# Fitting a nanobody to dephospho-CoA kinase

One threonine on bacterial dephospho-CoA kinase meets this nanobody backbone to backbone, hydrogen bonding with its CDR3 loop. Around it lies a largely helical site of aromatic and charged side chains. All structures and binding effects here are computed, not measured.

Target sequence: MITIGITGIIGSGKTTACAALKARGIPVIDLDALAKETLTLAEVHEEIQREFGSGLVADGMIVVEKLKDIVFTDREKLRRLESITHPRVRDELWRQVDEFARAGERAVIIDGPLLFETGLYAKLDRTVVVTADMDMVRERLKARGMDPDDIEKRISNQIPLKEKEEAADYVLFNNGTREDLDRNIEALLERINEWEVRTRCTSTT

Starting binder: QVQLQESGGGLVQAGGSLRLSCAASGSNIKNGAVTWYRQAPGKQREWVATMFGARITRYASSVEGRFTLSRDNAKNTVYLQMNSLKPEDTAVYYCNLGDFFDDYWGQGTQVTVSS

This is the structural model for those sequences.
């Protein structure tokens, strides 16, 4: 089984692309969903309260606004929070990858917004960047009600999309109609099959 | 515990050179992405350069040809060689390490280029 990371900036159409791949039978692991699930664990609640104080859990749930206030102004406290959550997200990611491999899946998609910035790309067999023209990305984000200054700030705090495209194994363009995207998804599926066949033929196990 | 320590900043005249270092402990730099950012007062943080694993290095157009990334895996350190420095290069320079699901930031090192 091969592992394929899919990434792209907000407004590139990554979510639509992942949904299309899932509809064609490729399992998708959503890293943002795993992170949210980690915050529901009782042992995580206990560790967070031990680290940051009582009153951060109410009715069996994290009081998100209080936790955000604590870590927003203190990079060291944010790091301590991440030291609680990230190992569990990582362990759950690899547990799910292993489950799909045992189930006989030929490929799995790992959907993450910061695939390159976090270095996760280096642990995966292949990387795909979902891209669109930056003018189109900006128009899509404006249409969603995002402030132009917030859009530019998000872009400035990440590795530029163009540079991720140069580093990726495949670039999935999302500049056209839904029909154009469907054709590009079919081309990507053919490439995924080629990658899987090559990995299976070179595997010693 | 992963820690990043930037060093090598300082005051230099325009046209001069500096070499920044980013030393990592608790993680191995060869397995991830190493990125330099910079931030001038009152400006947004700006991407400068990224080393993607061992082979691919990318640079911002404003620094291409003047700045060079390198690494020493034995010292677990990344270097940013900055040549032909301009007053516009004045900023706090931050090292960022992506390592196996996490990213880490250094505290930054000040670079000041006088005219």

Numbering is sequential along each chain, with no antibody scheme, making that threonine target T118. Every edit is to the binder. Each variant is compared with the parent sequence, the best design so far, and its edits carry forward only if predicted binding improves.

## F52G and Y59D

In CDR2, binder F52 rests against target F116, I159 and A167, while Y59 grazes target E163. Does this variant bind better or worse?

Prediction: Worse; binding drops.

No reliable pose emerges. Stripping a ring from a hydrophobic patch is a plausible cost, but Y59D could also contribute.

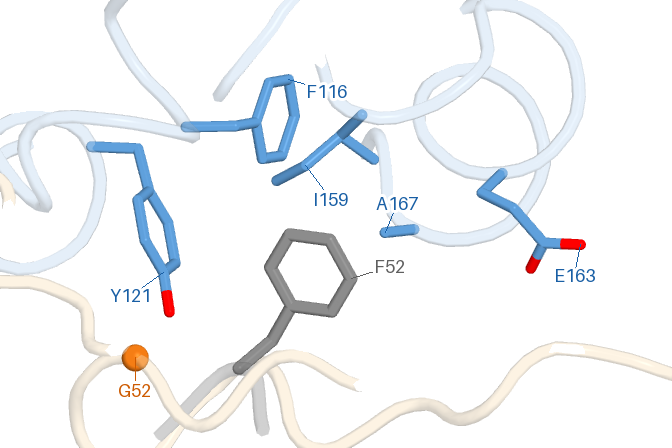
F52G beside target F116, I159 and A167, with the old side chain gray, the new one orange and target residues blue. In every panel, a dashed line is a polar contact in that particular model; a bond that most other predictions lack is treated as absent in the text.

## G98A and F100I

In CDR3, binder G98 lightly brushes target E117, T118 and G119, and F100 lies against target R90, W94 and K123. Is this pair harmful or helpful?

Prediction: Very harmful, apparently.

The variant cannot be placed with confidence. An added methyl or a branched side chain may distort the loop.

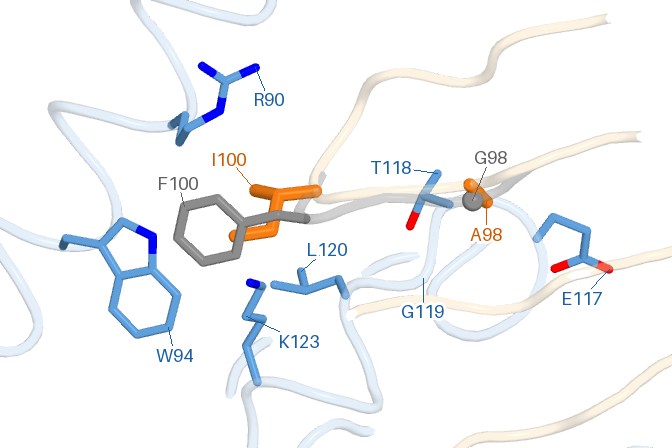
G98A and F100I near target R90, W94, T118 and K123.

## A33V and F101M

Binder A33 in CDR1 barely reaches target F116, G119 and Y121. F101 in CDR3 contacts target L31, H86 and V89 and shares a backbone hydrogen bond with T118. True or false: these edits change binding very little.

Prediction: False; binding deteriorates.

Without a dependable pose, possible crowding by valine cannot be separated from loss of the aromatic ring.

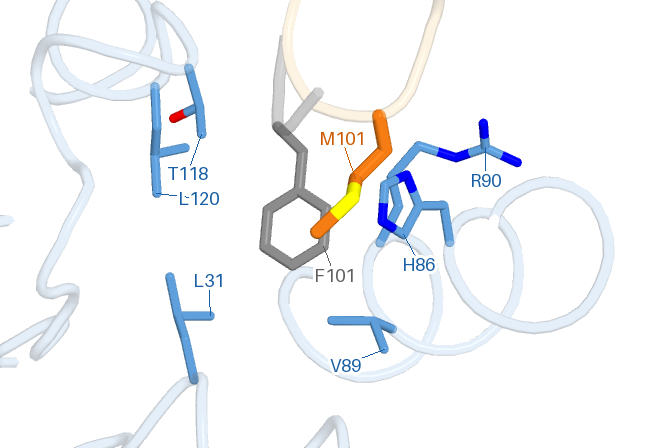
F101M among target L31, H86, V89 and T118.

## D102H

Binder D102 in CDR3 leans on target H86 and hydrogen bonds to it. What is the verdict on histidine?

Prediction: Neutral.

H102 keeps the packing without the hydrogen bond, suggesting that aspartate is not essential. Binder W47 loses contact with target I159, and binder F101 its bond to target T118, at no apparent net cost. The parent sequence stays.

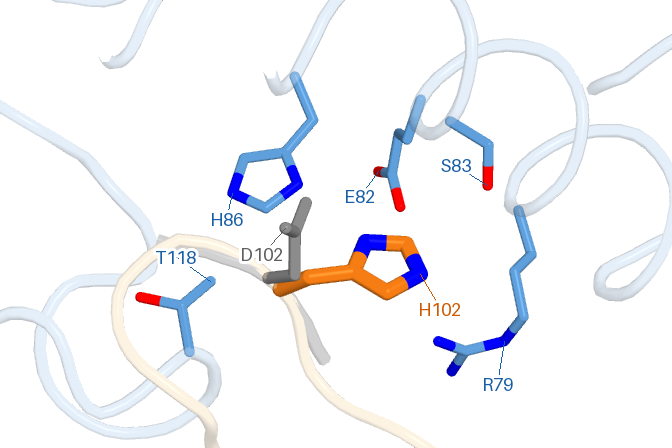
D102H beside target E82, H86 and T118.

## G53F

The backbone of binder G53 in CDR2 hydrogen bonds to target Y121. How does phenylalanine alter the interaction?

Prediction: The interaction is diminished.

The pose is uncertain. This turn may need glycine's flexibility, or lack room for a ring.

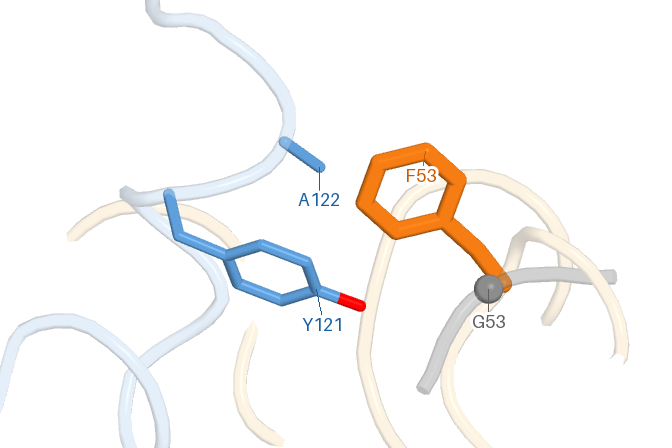
G53F laid onto the earlier design's pose, near target Y121 and A122.

## D102G

This edit removes the binder side chain that packs and hydrogen bonds with target H86. Is binding better or worse?

Prediction: Worse; binding falls.

No convincing pose results. Since histidine is tolerated, the position probably benefits from a side chain against target H86, or glycine loosens the loop.

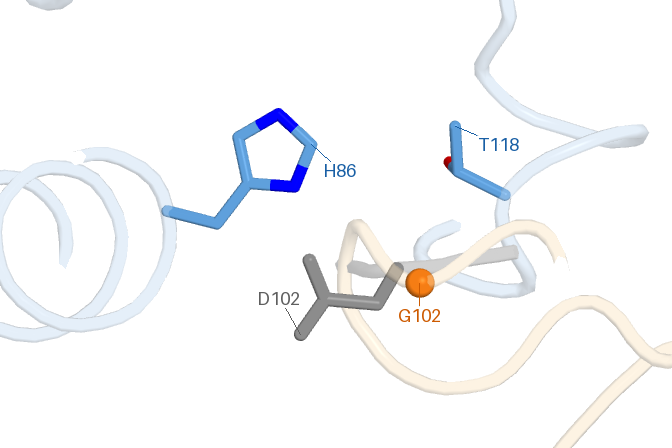
D102G near target H86 and T118.

## Y104Q

Binder Y104 in CDR3 has no consistent contact with the target. Is glutamine harmful or helpful?

Prediction: Harmful, apparently.

The variant has no reliable pose, and the contacts do not explain the loss.

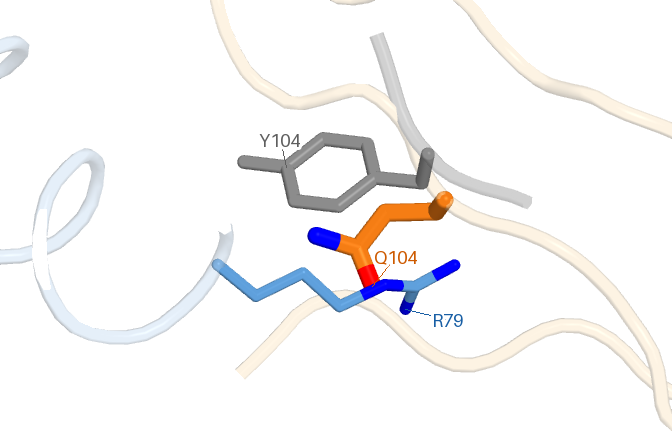
Y104Q near target R79.

## A33T

Binder A33, which only skims target F116, G119 and Y121, now changes alone. What is the verdict on threonine?

Prediction: Strongly beneficial.

T33 packs against target F116 and hydrogen bonds to its backbone. Binder framework residue Y37 also engages target N157, Q158 and the I159 backbone. Meanwhile, binder W47 releases target I159, and binder F100 leaves target R90 and W94.

The hydroxyl probably matters: similarly shaped valine cannot make that bond, although its variant also carried F101M. A33T joins the parent sequence.

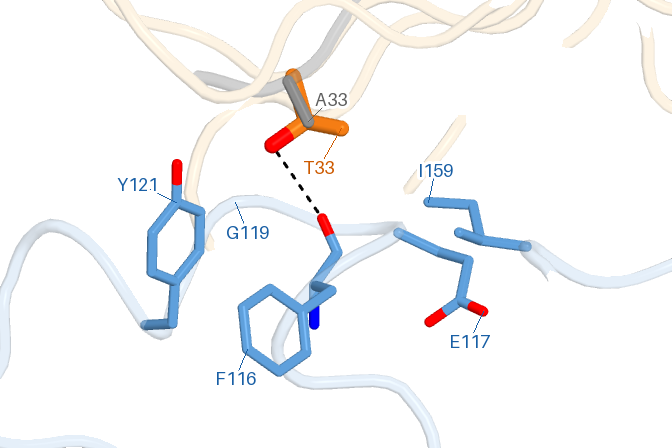
A33T beside target F116, E117, G119 and Y121.

## I56E

Binder I56 in CDR2 makes glancing contact with target A167. How does glutamate alter the interaction?

Prediction: The interaction is enhanced.

E56 has no steady partner on the target, so the benefit looks indirect. Binder R58 gains a salt bridge to target E166 and binder T33 reaches target E117, while binder F52 loses target E163. I56E carries forward.

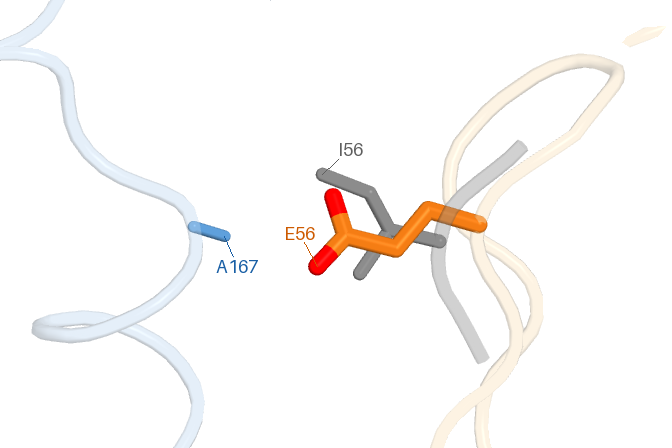
I56E near target A167.

## F101G

The ring of binder F101 now sits against target H86, V89 and R90. True or false: removing it changes binding very little.

Prediction: False; binding deteriorates.

G101 makes a backbone hydrogen bond with target T118, and binder D102 gains a salt bridge to target R90. These apparently cannot replace a broad hydrophobic surface against the helix.

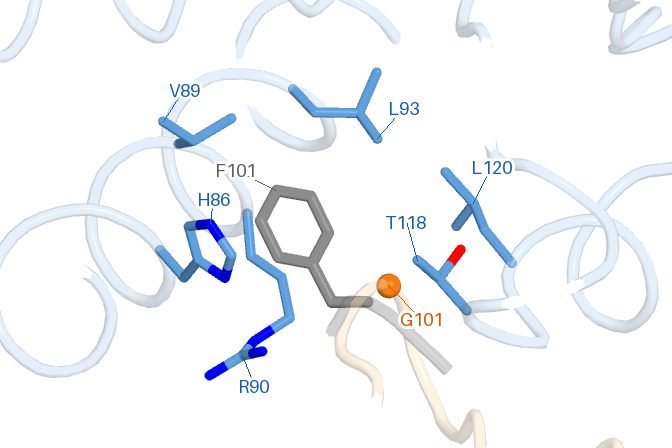
F101G facing target H86, V89, R90 and T118.

## R58N

Binder R58 in CDR2 forms salt bridges with target E163 and E166. What is the verdict on asparagine?

Prediction: Strongly detrimental.

N58 still hydrogen bonds to those glutamates, but it is short and neutral. This acidic patch seems to favor arginine's positive charge and reach.

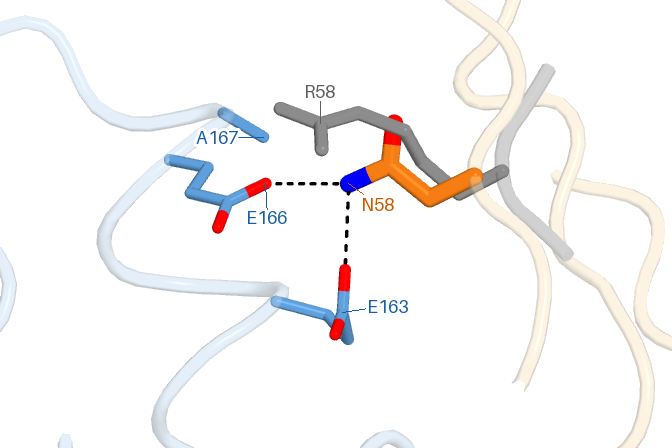
R58N beside target E163 and E166.

## N96H

Binder N96, at the base of CDR3, only grazes target E117. How does histidine alter the interaction?

Prediction: The interaction is greatly diminished.

H96 remains just as marginal a contact. Binder T33, F100 and D103 lose packing with target E117, G119 and T118, respectively, despite gains elsewhere. The larger ring may shift the loop, though its own contacts do not explain the drop.

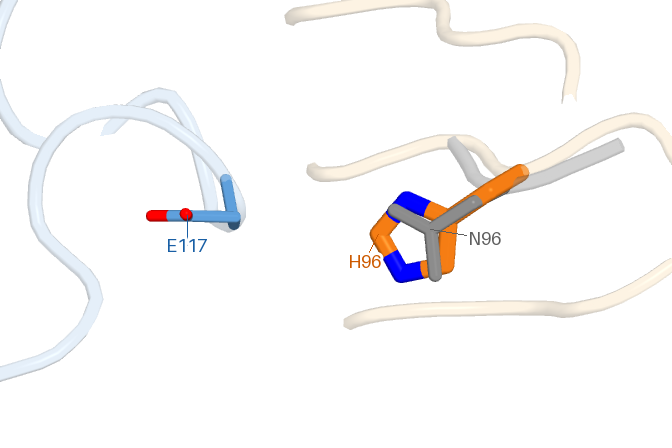
N96H near target E117.

## F100G and D102T

Binder F100 now rests on target G119, A122 and K123, with a backbone bond to T118. Binder D102 still holds target H86. Does this variant bind better or worse?

Prediction: Better; binding improves.

G100 keeps the backbone bond, and T102 preserves packing and hydrogen bonding with target H86. Binder F101 regains its backbone bond to target T118, and binder W105 engages target R75 and R79, although binder R58 loses its bridge to target E166.

Glycine may let the loop settle while threonine maintains its hold, but neither edit is isolated. Both carry forward.

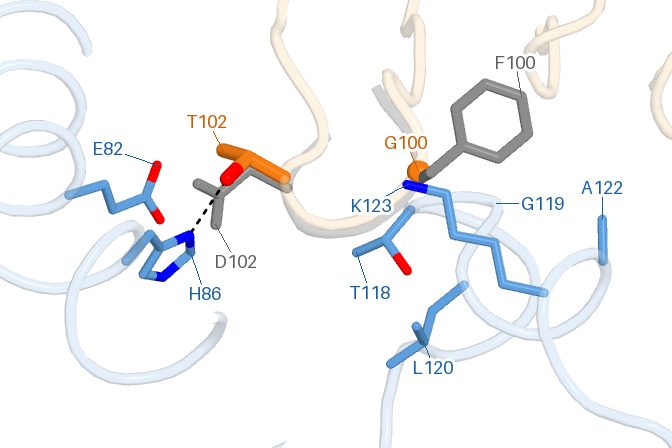
F100G and D102T near target H86, T118 and K123.

## T102I and D103G

Binder T102 hydrogen bonds to target H86, and its CDR3 neighbor D103 lies against target E117 and T118. Is this pair harmful or helpful?

Prediction: Harmful, apparently.

I102 retains only packing, G103 scarcely reaches target T118, and binder W105 loses its bond to target R79. Since D102H gave up the H86 hydrogen bond harmlessly, D103G may contribute, but the effects are inseparable.

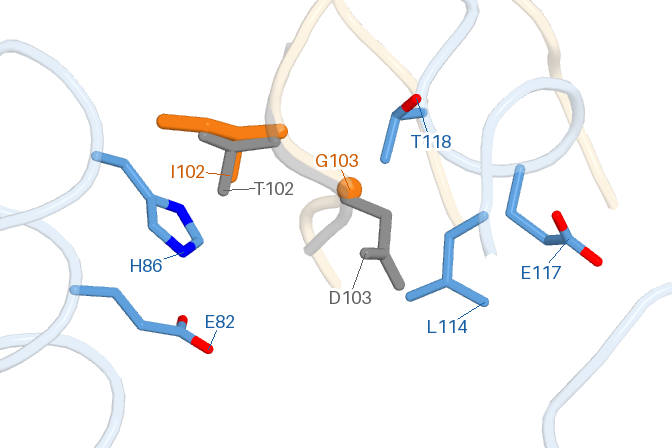
T102I and D103G beside target H86, E117 and T118.

## F101Y and Y104K

Binder F101 nestles among target H86, V89, R90 and L120, and Y104 now rests on target R79. True or false: these edits change binding very little.

Prediction: False; binding deteriorates.

Y101 trades target H86 and V89 for W94 and K123, hydrogen bonding to W94. K104 forms a salt bridge with target E82, while the binder loses hydrogen bonds to target R79 and H86. The new polar partners may pull the loop out of place.

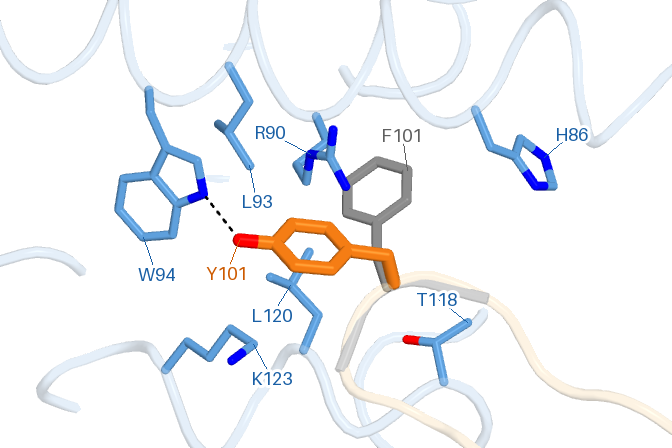
F101Y among target H86, R90, W94 and K123.

## R58F and F101Y

Binder R58 packs against target E163 and E166, bridging to E163, while F101 occupies its niche between target H86 and L120. What is the verdict on this pair?

Prediction: Detrimental.

F58 keeps the packing without the salt bridge. Y101 keeps its backbone bond but packs only against target R90. Lost charge and a poorer ring fit could each be responsible.

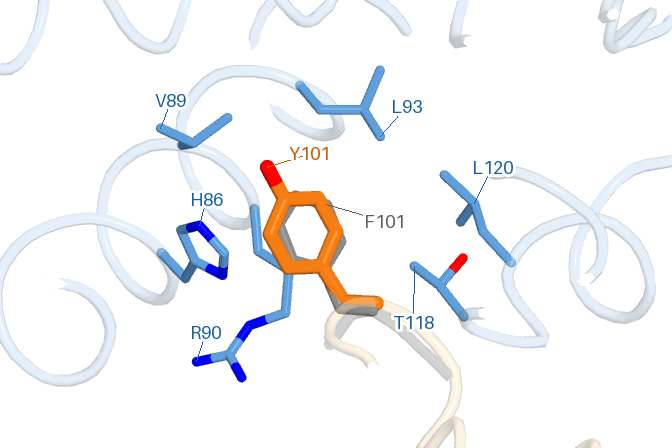
F101Y near target H86, V89, R90 and L120.

## R55W

Binder R55 in CDR2 just brushes target Y121. How does tryptophan alter the interaction?

Prediction: It leaves the interaction essentially unaltered.

W55 finds no lasting contact, suggesting a peripheral position. Binder R58 recovers its bridge to target E166, but the parent sequence stays.

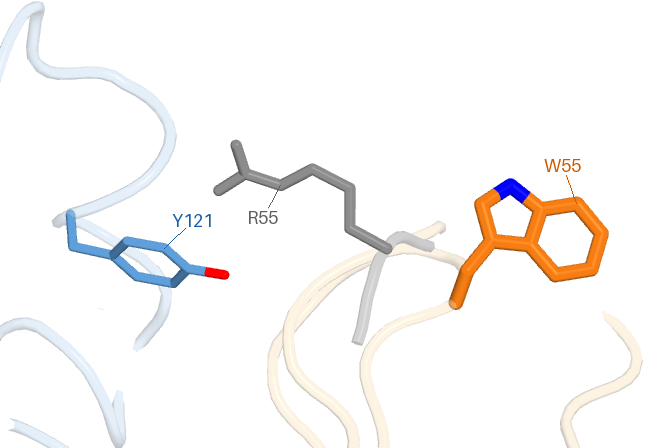
R55W near target Y121.

## What this target wants

The best design carries A33T, I56E, F100G and D102T. It has a confidently modelled interface and is predicted to bind far better than the starting binder.

Final binder: QVQLQESGGGLVQAGGSLRLSCAASGSNIKNGTVTWYRQAPGKQREWVATMFGARETRYASSVEGRFTLSRDNAKNTVYLQMNSLKPEDTAVYYCNLGDGFTDYWGQGTQVTVSS

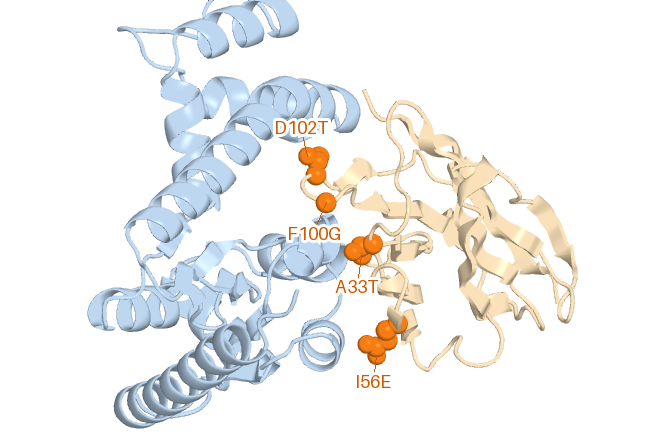
The final complex, with the target pale blue, the binder pale orange and side chains that differ from the start as orange spheres.

The predictions favor a small hydroxyl-bearing side chain at binder position 33, bonding to the backbone of target F116, and arginine at 58, facing target E163 and E166. They also favor phenylalanine at 101, against target H86, V89, R90 and L120. Binder F52 covers the hydrophobic patch around target F116 and I159, though its contribution is never isolated.

Binder positions 99 to 101 hold target T118 through their backbones, and glycine serves at 100 when paired with threonine at 102. Position 102 appears to need a side chain that reaches target H86. At the edge, glutamate is favored over isoleucine at binder position 56.

The predictions argue against adding bulk at binder G53 or N96, removing the charge at 58, putting glycine at 101 or 102, or swapping Y104 for glutamine. Tyrosine and methionine at 101 also look unpromising, though each appears only alongside another edit.